Researcher: What surface of the target does this binder cover?

Modeller: It lies across the strands and neighbouring loops of LolA, a cell envelope biogenesis protein from an unclassified Devosia. That surface mixes aromatic, aliphatic and polar side chains. Every structure and binding outcome here comes from computation, not from experiment.

Researcher: The target sequence is: MATSLVLPATLSLAQEEPRRLTEEEIALINAISAHNSQIRTMAGRFNQIDTQGYRAEGTFYLARPGKIRFRYDPPSRQEIMSIGQGFYVIDRKEKTQYAYPQDKIPLRQFLDEKIDLLRAGLVAISQSDAYLELTLQDETPAGTVRIALVFDKESQELVQWVLTSPDGSELTFSLYDVEKDVAIPASYFYLNINDYNKIDAPE

The starting binder, a nanobody, is: QVQLQESGGGLVQPGGSLRLSCAASGTTISNKLMGWYRQAPGKERELVASIFLFVFILYAESVEGRFTISRDNVKNTLYLQMNSLKPEDTAMYYCRDIWTNSWGQGTQVTVSS

Predicted starting complex, target first:
């Protein structure tokens, strides 16, 4: 077991880990994981807010495993898609696409076929009367990134997440008007990349 | 109309550091897919680093661990911190608003002993 304390050179362990979780907390995290694993699809609305007060809204669709789509409201024509062939940020007006490694997206472990939040890089747990917050940590080439997942304790469902970049800037997504286990056409998670110009250096 | 202006280039010895800046006007960069590209003489322009939503950051393999992309949303400015510079990093460096395909004019970086 690693400790968060700075140790003498002979031990050299400087990892952030959560405090020791109680059996009750472990059970709660496992229940949240199990509940959300049973939800096969979600569709609804999202709100996005950053630390500078920029706001955006749109619709989202989720299909487990590994698929999520965010479609920003007009006048934006932007979409963010994690689909079977990859992770894309597209602009339908400019007909451009940007591909990002699917295994490096921050929410990826929540999109798994079977969710296991205890093994997802958990570094903190916090509760209020209505909400459970689980903070996951990931080390990237740009530095430490954190995602705080916020669950409604009564429904056990994800309602918000907060991304924290290495410089401390925050980006909050909040979900609302969510319907679970609805039919979502497979075409919602299809992207014909030939319709969009790659944003790499031109060939 | 989006306008991007790079600065911070110059002549530096191998192992040195530079910080490039890209001041944006006509848009905010806070929710934009932004990137740094470079073009060495006789070569195609290549992506060096990109950033979206603070946390979707990519680096070219040749610069990973040495270069850091960042932005300051208050100043509406994109940065590239370049450390441990090598002669191979010599190029004209460009800032890009990737979604709108808007480019800056470029800033020259020359790494020479």
């Amino acid at each position: 077991m690693a400790t968060s304390l700075v140790l003498p050179a002979t031990l050299s362990l400087a990892q952030e880990e959560p405090r020791r979780l109680t059996e009750e907390e472990i059970a709660l995290i496992n229940a949240i994981s199990a509940h959300n694993s049973q939800i096969r699809t979600m569709a609804g609305r999202f709100n996005q807010i950053d630390t500078q007060g920029y706001r955006a809204e749109g619709t989202f669709y989720l299909a487990r495993p590994g698929k999520i789509r965010f479609r920003y409201d007009p006048p934006s024509r932007q979409e963010i898609m994690s689909i079977g062939q990859g992770f894309y940020v597209i602009d339908r007006k400019e007909k451009t696409q940007y591909a990002y490694p699917q295994d490096k997206i921050p929410l990826r472990q929540f999109l798994d076929e079977k969710i296991d939040l205890l093994r997802a890089g958990l570094v903190a747990i916090s509760q209020s009367d209505a909400y459970l917050e689980l903070t996951l940590q990931d080390e990237t080439p740009a530095g430490t990134v954190r995602i705080a997942l916020v669950f409604d304790k009564e429904s056990q469902e994800l309602v918000q997440w907060v991304l924290t970049s290495p410089d401390g800037s925050e980006l909050t997504f909040s979900l609302y008007d969510v319907e679970k286990d609805v039919a979502i056409p497979a075409s919602y998670f299809y992207l014909n990349i030939n319709d969009y110009n790659k944003i790499d250096a031109p060939e | 109309q989006v306008q991007l202006q790079e600065s911070g280039g110059g002549l530096v010895q191998p192992g040195g550091s530079l910080r490039l800046s890209c001041a944006a006007s006509g848009t905010t960069i806070s929710n934009k897919l932004m990137g740094w590209y470079r073009q060495a003489p006789g070569k195609e322009r290549e992506l060096v680093a990109s950033i979206f939503l603070f946390v979707f950051i990519l680096y070219a393999e040749s610069v990973e661990g040495r270069f850091t992309i960042s932005r300051d949303n208050v100043k509406n400015t994109l940065y590239l911190q370049m450390n441990s510079l090598k002669p191979e990093d010599t190029a004209m460096y460009y800032c890009r608003d990737i979604w709108t395909n808007s480019w800056g004019q470029g800033t020259q970086v020359t790494v020479s002993s």

Numbering runs sequentially along each chain, not by an antibody scheme. The first trial changes binder serine 30 to threonine in CDR1, where it grazes target Asp50 and Tyr54. What happens?

Modeller: Computed binding goes down, and the model cannot place the nanobody reliably. Such light contacts do not explain the loss.

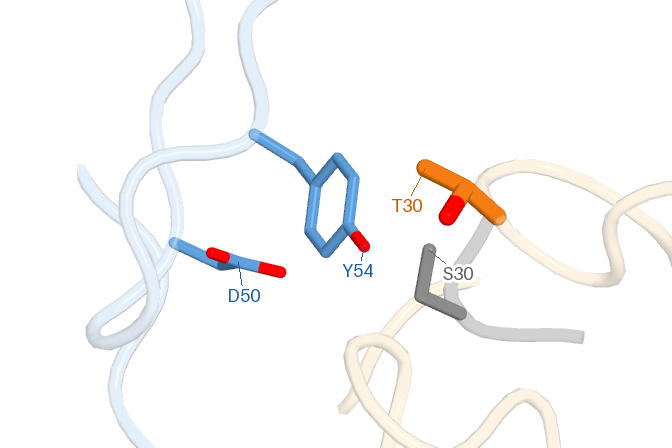
Serine 30 to threonine near target Asp50 and Tyr54, with the old side chain gray, the new one orange and target residues blue. Only one of the repeated predictions is pictured each time, with dashes for its possible hydrogen bonds; the text counts only contacts that most of the models share.

Researcher: In CDR3, binder Trp99 rests against target Gln78, Val89 and Asp91. What about tryptophan 99 to tyrosine?

Modeller: That is expected to hurt. No dependable complex emerges, though the smaller, more polar ring may fit this patch less well.

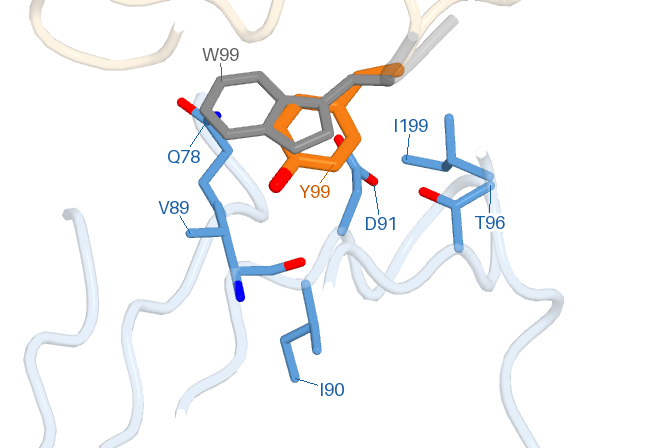
Tryptophan 99 to tyrosine, with target Gln78, Val89 and Asp91.

Researcher: And leucine 33 to tryptophan, in CDR1? The leucine touches target Tyr98.

Modeller: The swap is predicted to diminish binding. The binding arrangement is uncertain, but an indole may be too bulky here.

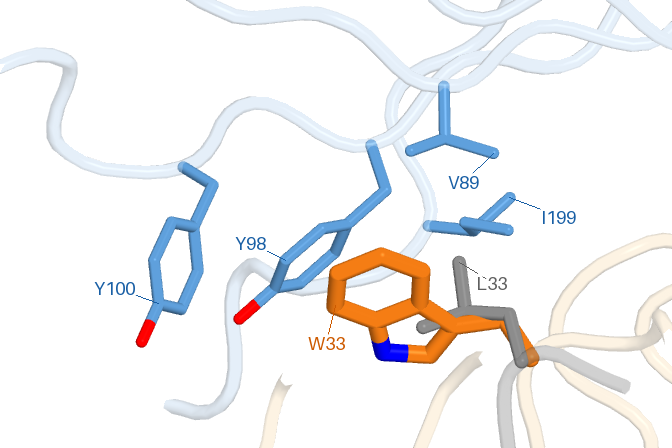
Leucine 33 to tryptophan, with target Val89, Tyr98 and Tyr100.

Researcher: In CDR2, binder Leu53 meets target Leu171. How does leucine 53 to aspartate fare?

Modeller: Computed binding goes down, with no trustworthy structure to inspect. Burying a charge against a hydrophobic neighbour is probably costly.

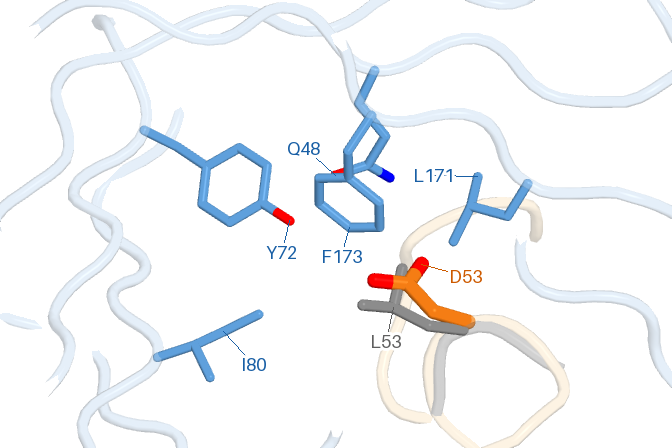
Leucine 53 to aspartate, with target Ile80, Leu171 and Phe173.

Researcher: Back beside target Asp50 and Tyr54, what does serine 30 to lysine do?

Modeller: It is expected to hurt, and the placement is unresolved. A nearby acid does not guarantee a useful salt bridge. The starting sequence remains the working design.

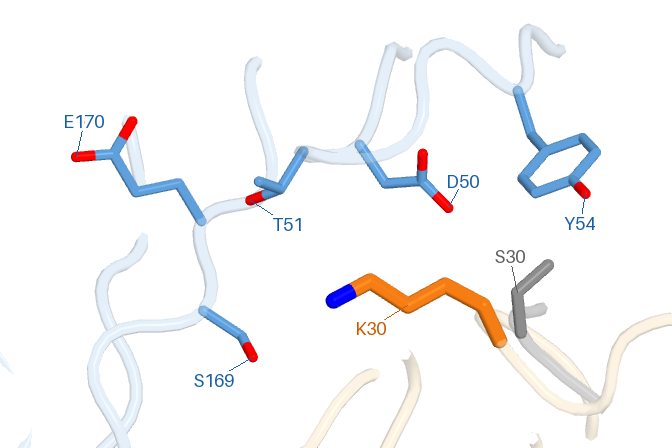
Serine 30 to lysine, with target Asp50, Tyr54 and Glu170.

Researcher: Next come leucine 53 to tryptophan, phenylalanine 54 to leucine and isoleucine 57 to tyrosine in CDR2, plus tryptophan 99 to leucine. On the target, the old residues touch, respectively, Leu171; Ser165 and Ser169; Ala142; and Gln78, Val89 and Asp91.

Modeller: Computed binding goes up sharply, and this becomes the working design. Binder Trp53 sits among target Phe70, Ile80, Pro106, Trp161, Leu163, Leu171 and Phe173, and hydrogen bonds to target Tyr72. Binder Leu54 lies along target Ser169 through Leu171, while binder Tyr57 meets target Thr140, Ala142 and Pro166. Binder Leu99 settles against target Val89 through Asp91, Thr96 and Gln97, its backbone hydrogen bonding to that threonine. Binder Tyr37 loses its bond to the backbone of target Ile199. Filling the hydrophobic pocket plausibly matters, but no swap can be credited alone.

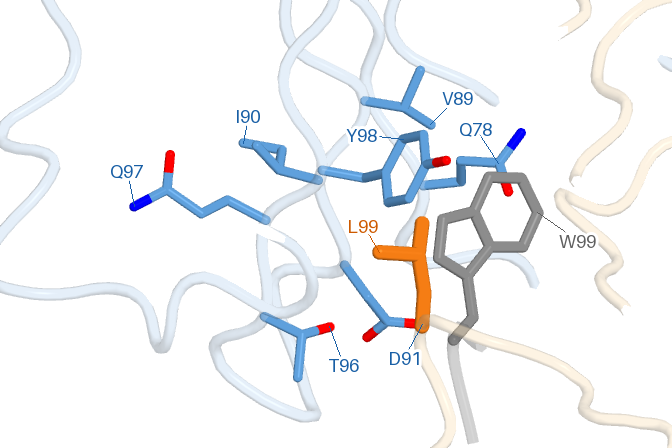
Tryptophan 99 to leucine, with target Val89, Asp91, Thr96 and Gln97.

Researcher: Binder Ile98, in CDR3, now contacts target Tyr98 and Ile199. What follows from isoleucine 98 to valine?

Modeller: It is predicted to diminish binding. Valine keeps target Ile199 but loses target Tyr98, suggesting that it is too short to span them.

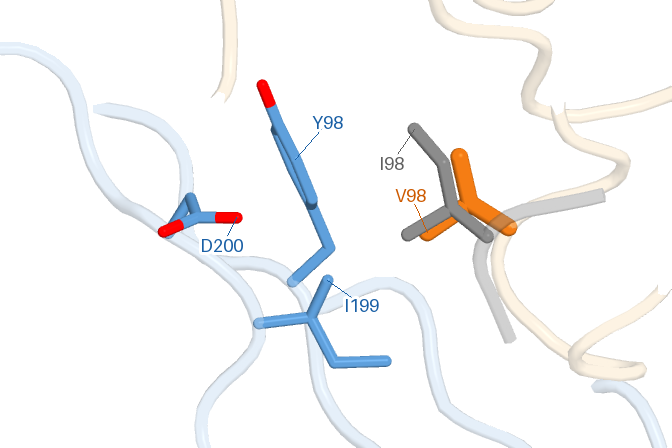
Isoleucine 98 to valine, with target Tyr98 and Ile199.

Researcher: Consider serine 30 to glycine, leucine 33 to phenylalanine, phenylalanine 52 to tyrosine and phenylalanine 56 to leucine. The serine now hydrogen bonds to target Asp50, and the leucine touches target Tyr98. In CDR2, binder Phe52 meets target Ile80, Phe87 and Val89, and binder Phe56 meets target Phe87, Tyr100, Lys104 and Pro106.

Modeller: Together they are expected to hurt. Glycine loses the hydrogen bond, binder Leu56 loses target Lys104, and binder Tyr52 trades target Phe87 for a bond to target Gln78. Binder Phe33 adds target Val89 and Ile199, apparently without compensating. The individual effects cannot be separated.

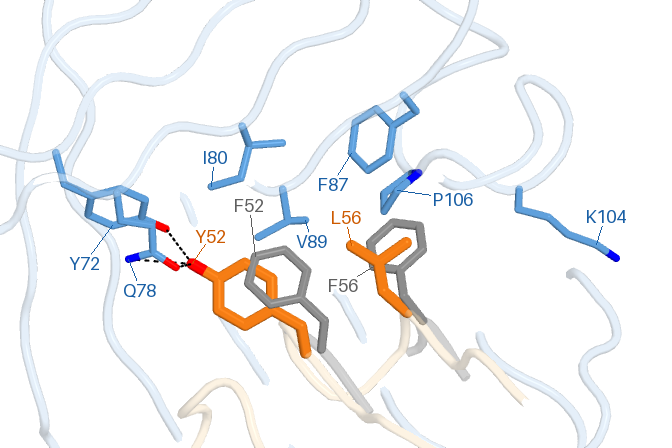
Phenylalanine 52 to tyrosine and phenylalanine 56 to leucine, with target Gln78, Phe87 and Lys104.

Researcher: What about phenylalanine 52 to glycine, phenylalanine 56 to proline, tyrosine 57 to leucine and isoleucine 98 to threonine? Both phenylalanines touch target Phe87, the tyrosine lies by target Ala142, and the isoleucine spans target Tyr98 and Ile199.

Modeller: Computed binding goes down steeply, leaving no credible complex. Removing so much nonpolar surface is a likely cause, and glycine and proline could also disturb CDR2's shape.

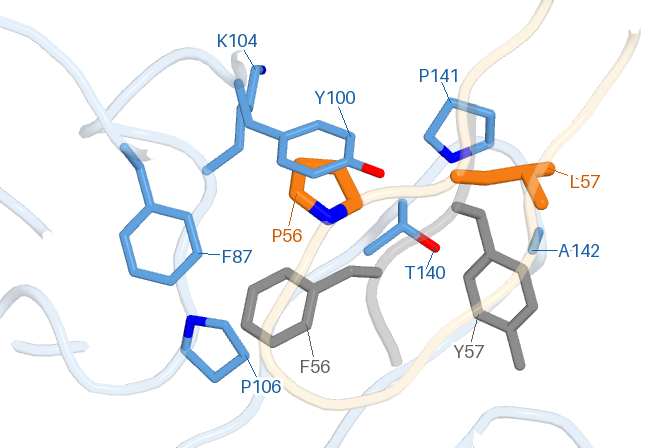
Phenylalanine 56 to proline and tyrosine 57 to leucine, with target Phe87, Tyr100 and Ala142.

Researcher: Binder Tyr59, in CDR2, leans on target Pro141. How does tyrosine 59 to phenylalanine compare?

Modeller: It is predicted to boost binding and joins the working design. The ring now touches target Ala142 as well. Shedding the hydroxyl may suit this nonpolar stretch of loop.

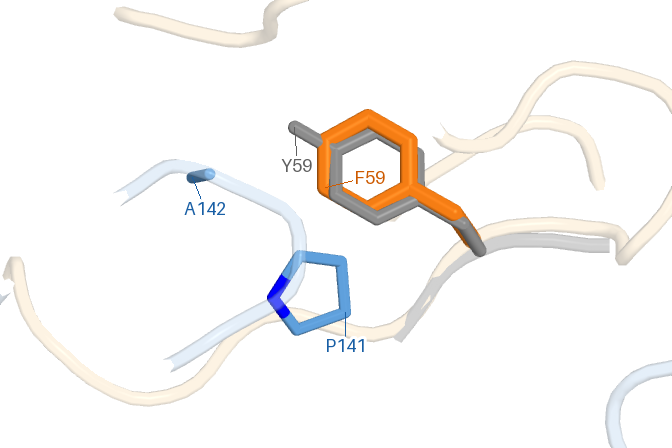
Tyrosine 59 to phenylalanine, with target Pro141 and Ala142.

Researcher: And isoleucine 98 to leucine, at the contact with target Tyr98 and Ile199?

Modeller: Computed binding is about unchanged. Leucine keeps both partners, so reach may matter more than branching. The working design retains isoleucine.

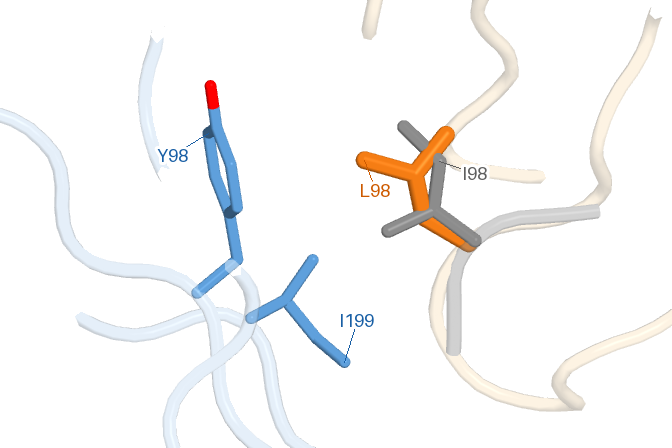
Isoleucine 98 to leucine, with target Tyr98 and Ile199.

Researcher: Another trial combines leucine 54 to tyrosine, tyrosine 57 to methionine, phenylalanine 59 to methionine and leucine 99 to tyrosine. Binder Leu54 covers target Ser169 through Leu171, the rings cover target Thr140 through Ala142, and binder Leu99 lies by target Val89 and Thr96.

Modeller: That set is expected to hurt badly. Without a reliable structure, the cause stays open. Tyrosine at binder position 99 is also unfavorable alone, though there it replaces tryptophan.

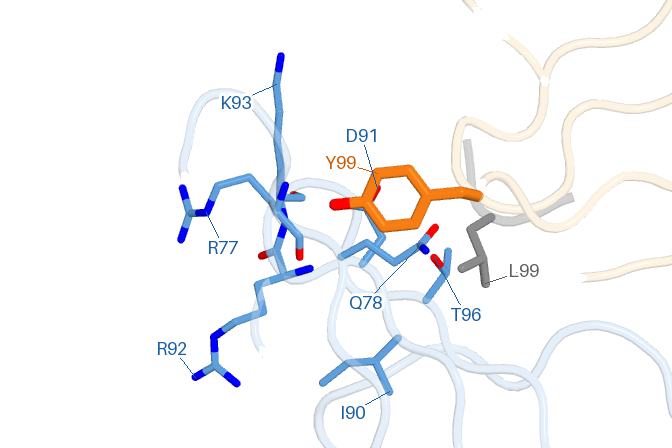
Leucine 99 to tyrosine, laid onto the earlier design's pose, with target Gln78, Asp91 and Thr96.

Researcher: What does leucine 33 to valine do, where the leucine meets target Tyr98?

Modeller: Computed binding goes up, and valine is carried forward. It keeps target Tyr98 and adds target Val89. Binder Asn31 gains a hydrogen bond to target Tyr54, and binder Ser50 and Phe52 settle against target Tyr98 and Tyr100, respectively. A compact side chain may let its neighbours seat more closely.

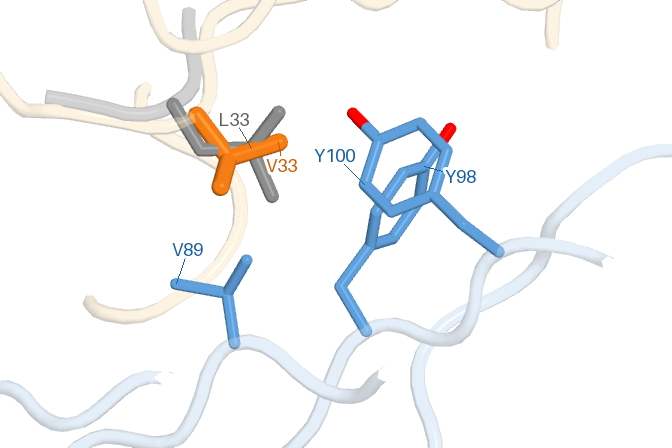
Leucine 33 to valine, with target Val89, Tyr98 and Tyr100.

Researcher: Binder Ser50, in CDR2, both touches and hydrogen bonds to target Tyr98. What about serine 50 to valine?

Modeller: This is predicted to diminish binding. The contact survives but the bond disappears, and binder Trp53 loses target Pro106 and Trp161. The hydroxyl may help position the loop.

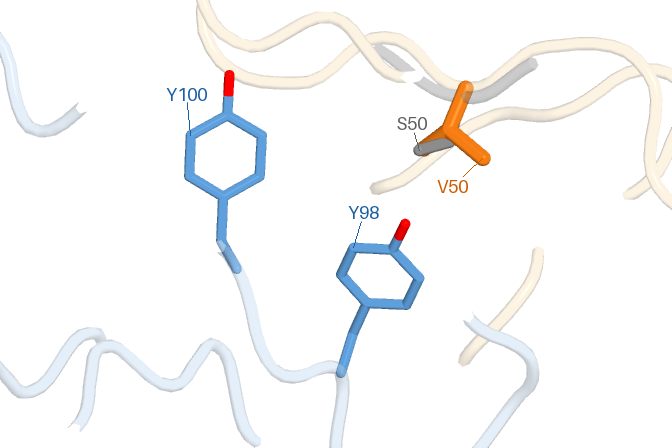
Serine 50 to valine, with target Tyr98 and Tyr100.

Researcher: Now take tryptophan 53 to phenylalanine, phenylalanine 56 to leucine, leucine 58 to lysine and phenylalanine 59 to tyrosine, all in CDR2. On the target, the old residues contact, respectively, the pocket; the Phe87 patch; Tyr98, Tyr100 and Pro202; and Pro141 and Ala142.

Modeller: Computed binding goes down. Binder Phe53 gains target Gln48 but loses target Phe70, Pro106, Trp161 and the Tyr72 bond. Binder Leu56 loses target Pro106, and binder Tyr59 loses target Ala142. The lysine bonds to the backbone of target Ala99, which seems insufficient to offset the thinner packing.

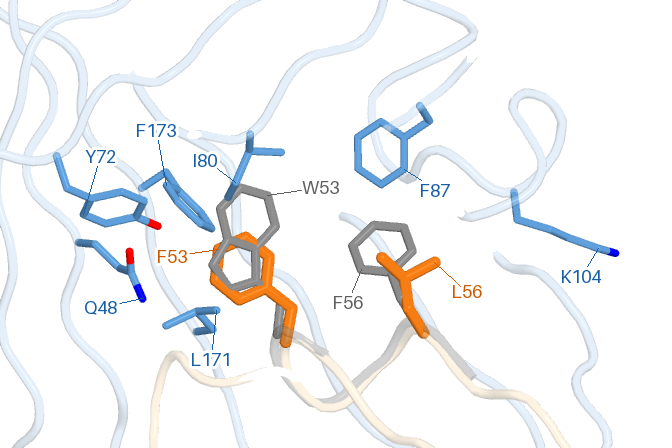
Tryptophan 53 to phenylalanine and phenylalanine 56 to leucine, with target Tyr72, Phe87 and Leu171.

Researcher: How about leucine 58 to glutamate alone, where the leucine touches target Tyr98, Tyr100 and Pro202?

Modeller: Predicted binding holds roughly level, so leucine stays. Glutamate keeps only target Tyr98 and hydrogen bonds to it, while binder Ser50 loses its own bond there. The gains and losses may cancel.

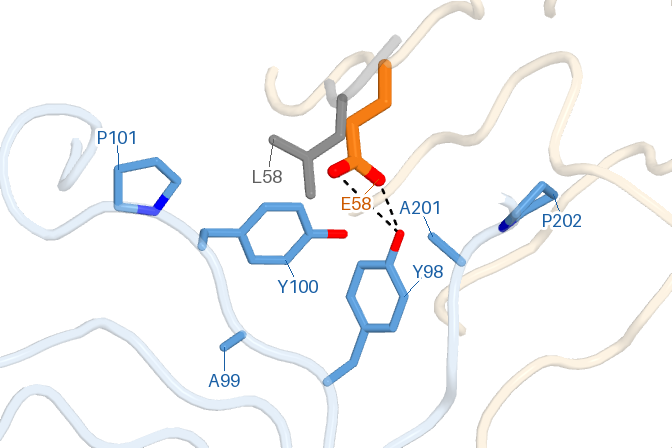
Leucine 58 to glutamate, with target Tyr98, Tyr100 and Pro202.

Researcher: Suppose tryptophan 53 to phenylalanine, phenylalanine 56 to leucine and leucine 58 to lysine come with tyrosine 57 to valine. The tyrosine touches target Thr140 and Ala142, and the others start from the same contacts as before.

Modeller: The combination is expected to hurt. Binder Phe53 retains only target Ile80, Leu171 and Phe173, and binder Val57 only target Ala142. New hydrogen bonds form to target Tyr100, but probably cannot replace the lost packing.

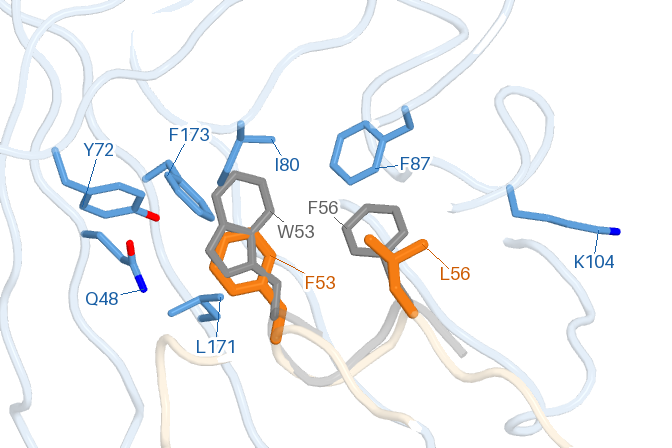
Tryptophan 53 to phenylalanine and phenylalanine 56 to leucine, with target Ile80, Lys104 and Phe173.

Researcher: And tryptophan 53 to phenylalanine, phenylalanine 56 to leucine and leucine 58 to lysine with leucine 99 to tyrosine? Besides those CDR2 contacts, this involves binder Leu99's seat near target Val89 and its backbone bond to target Thr96.

Modeller: It is predicted to diminish binding greatly, and no convincing placement emerges. Disturbing CDR2 and CDR3 together may leave too little to anchor the nanobody.

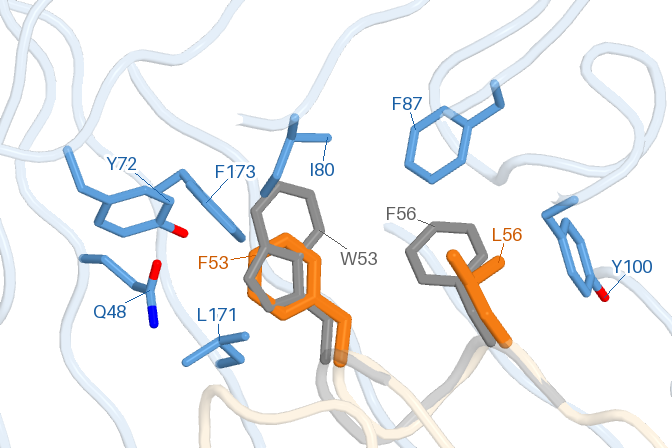
Tryptophan 53 to phenylalanine and phenylalanine 56 to leucine, with target Tyr72, Phe87 and Tyr100.

Researcher: Which design comes out best overall?

Modeller: The working design, carrying leucine 33 to valine, leucine 53 to tryptophan, phenylalanine 54 to leucine, isoleucine 57 to tyrosine, tyrosine 59 to phenylalanine and tryptophan 99 to leucine. Its computed binding is far above the start's, and its interface is modelled with confidence.

Its sequence is: QVQLQESGGGLVQPGGSLRLSCAASGTTISNKVMGWYRQAPGKERELVASIFWLVFYLFAESVEGRFTISRDNVKNTLYLQMNSLKPEDTAMYYCRDILTNSWGQGTQVTVSS

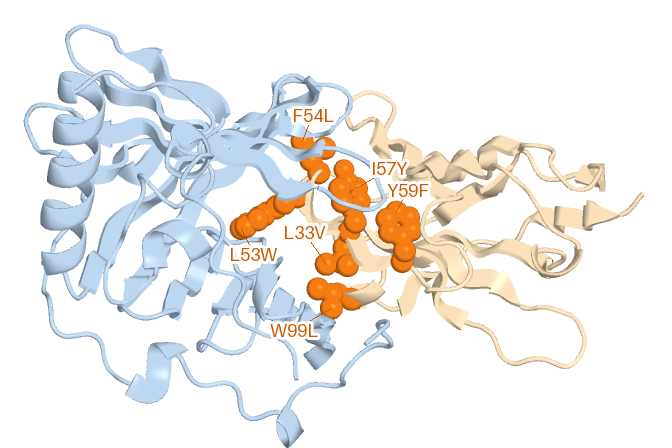
The whole final complex, with the target pale blue, the binder pale orange and side chains that differ from the start as orange spheres.

Researcher: So what does this target want from a binder?

Modeller: The predictions favor a largely hydrophobic CDR2. Binder Trp53 fills the pocket and bonds to target Tyr72, binder Phe52 and Phe56 flank target Phe87, and binder Leu54 lies against target Leu171. Binder Tyr57 and Phe59 cover the loop around target Ala142, while binder Leu99 in CDR3 follows the strands by target Thr96. Of these, only Phe59's advantage is isolated by a single swap.

Around target Tyr98, the predictions favor a compact valine at binder position 33, a hydrogen-bonding serine at 50, and isoleucine or leucine at 98, while 58 tolerates glutamate. They disfavor aspartate at binder position 53, tryptophan at 33, tyrosine at 99, threonine or lysine at 30, valine at 50 or 98, and combinations that shrink CDR2's aromatic side chains, even when new hydrogen bonds appear.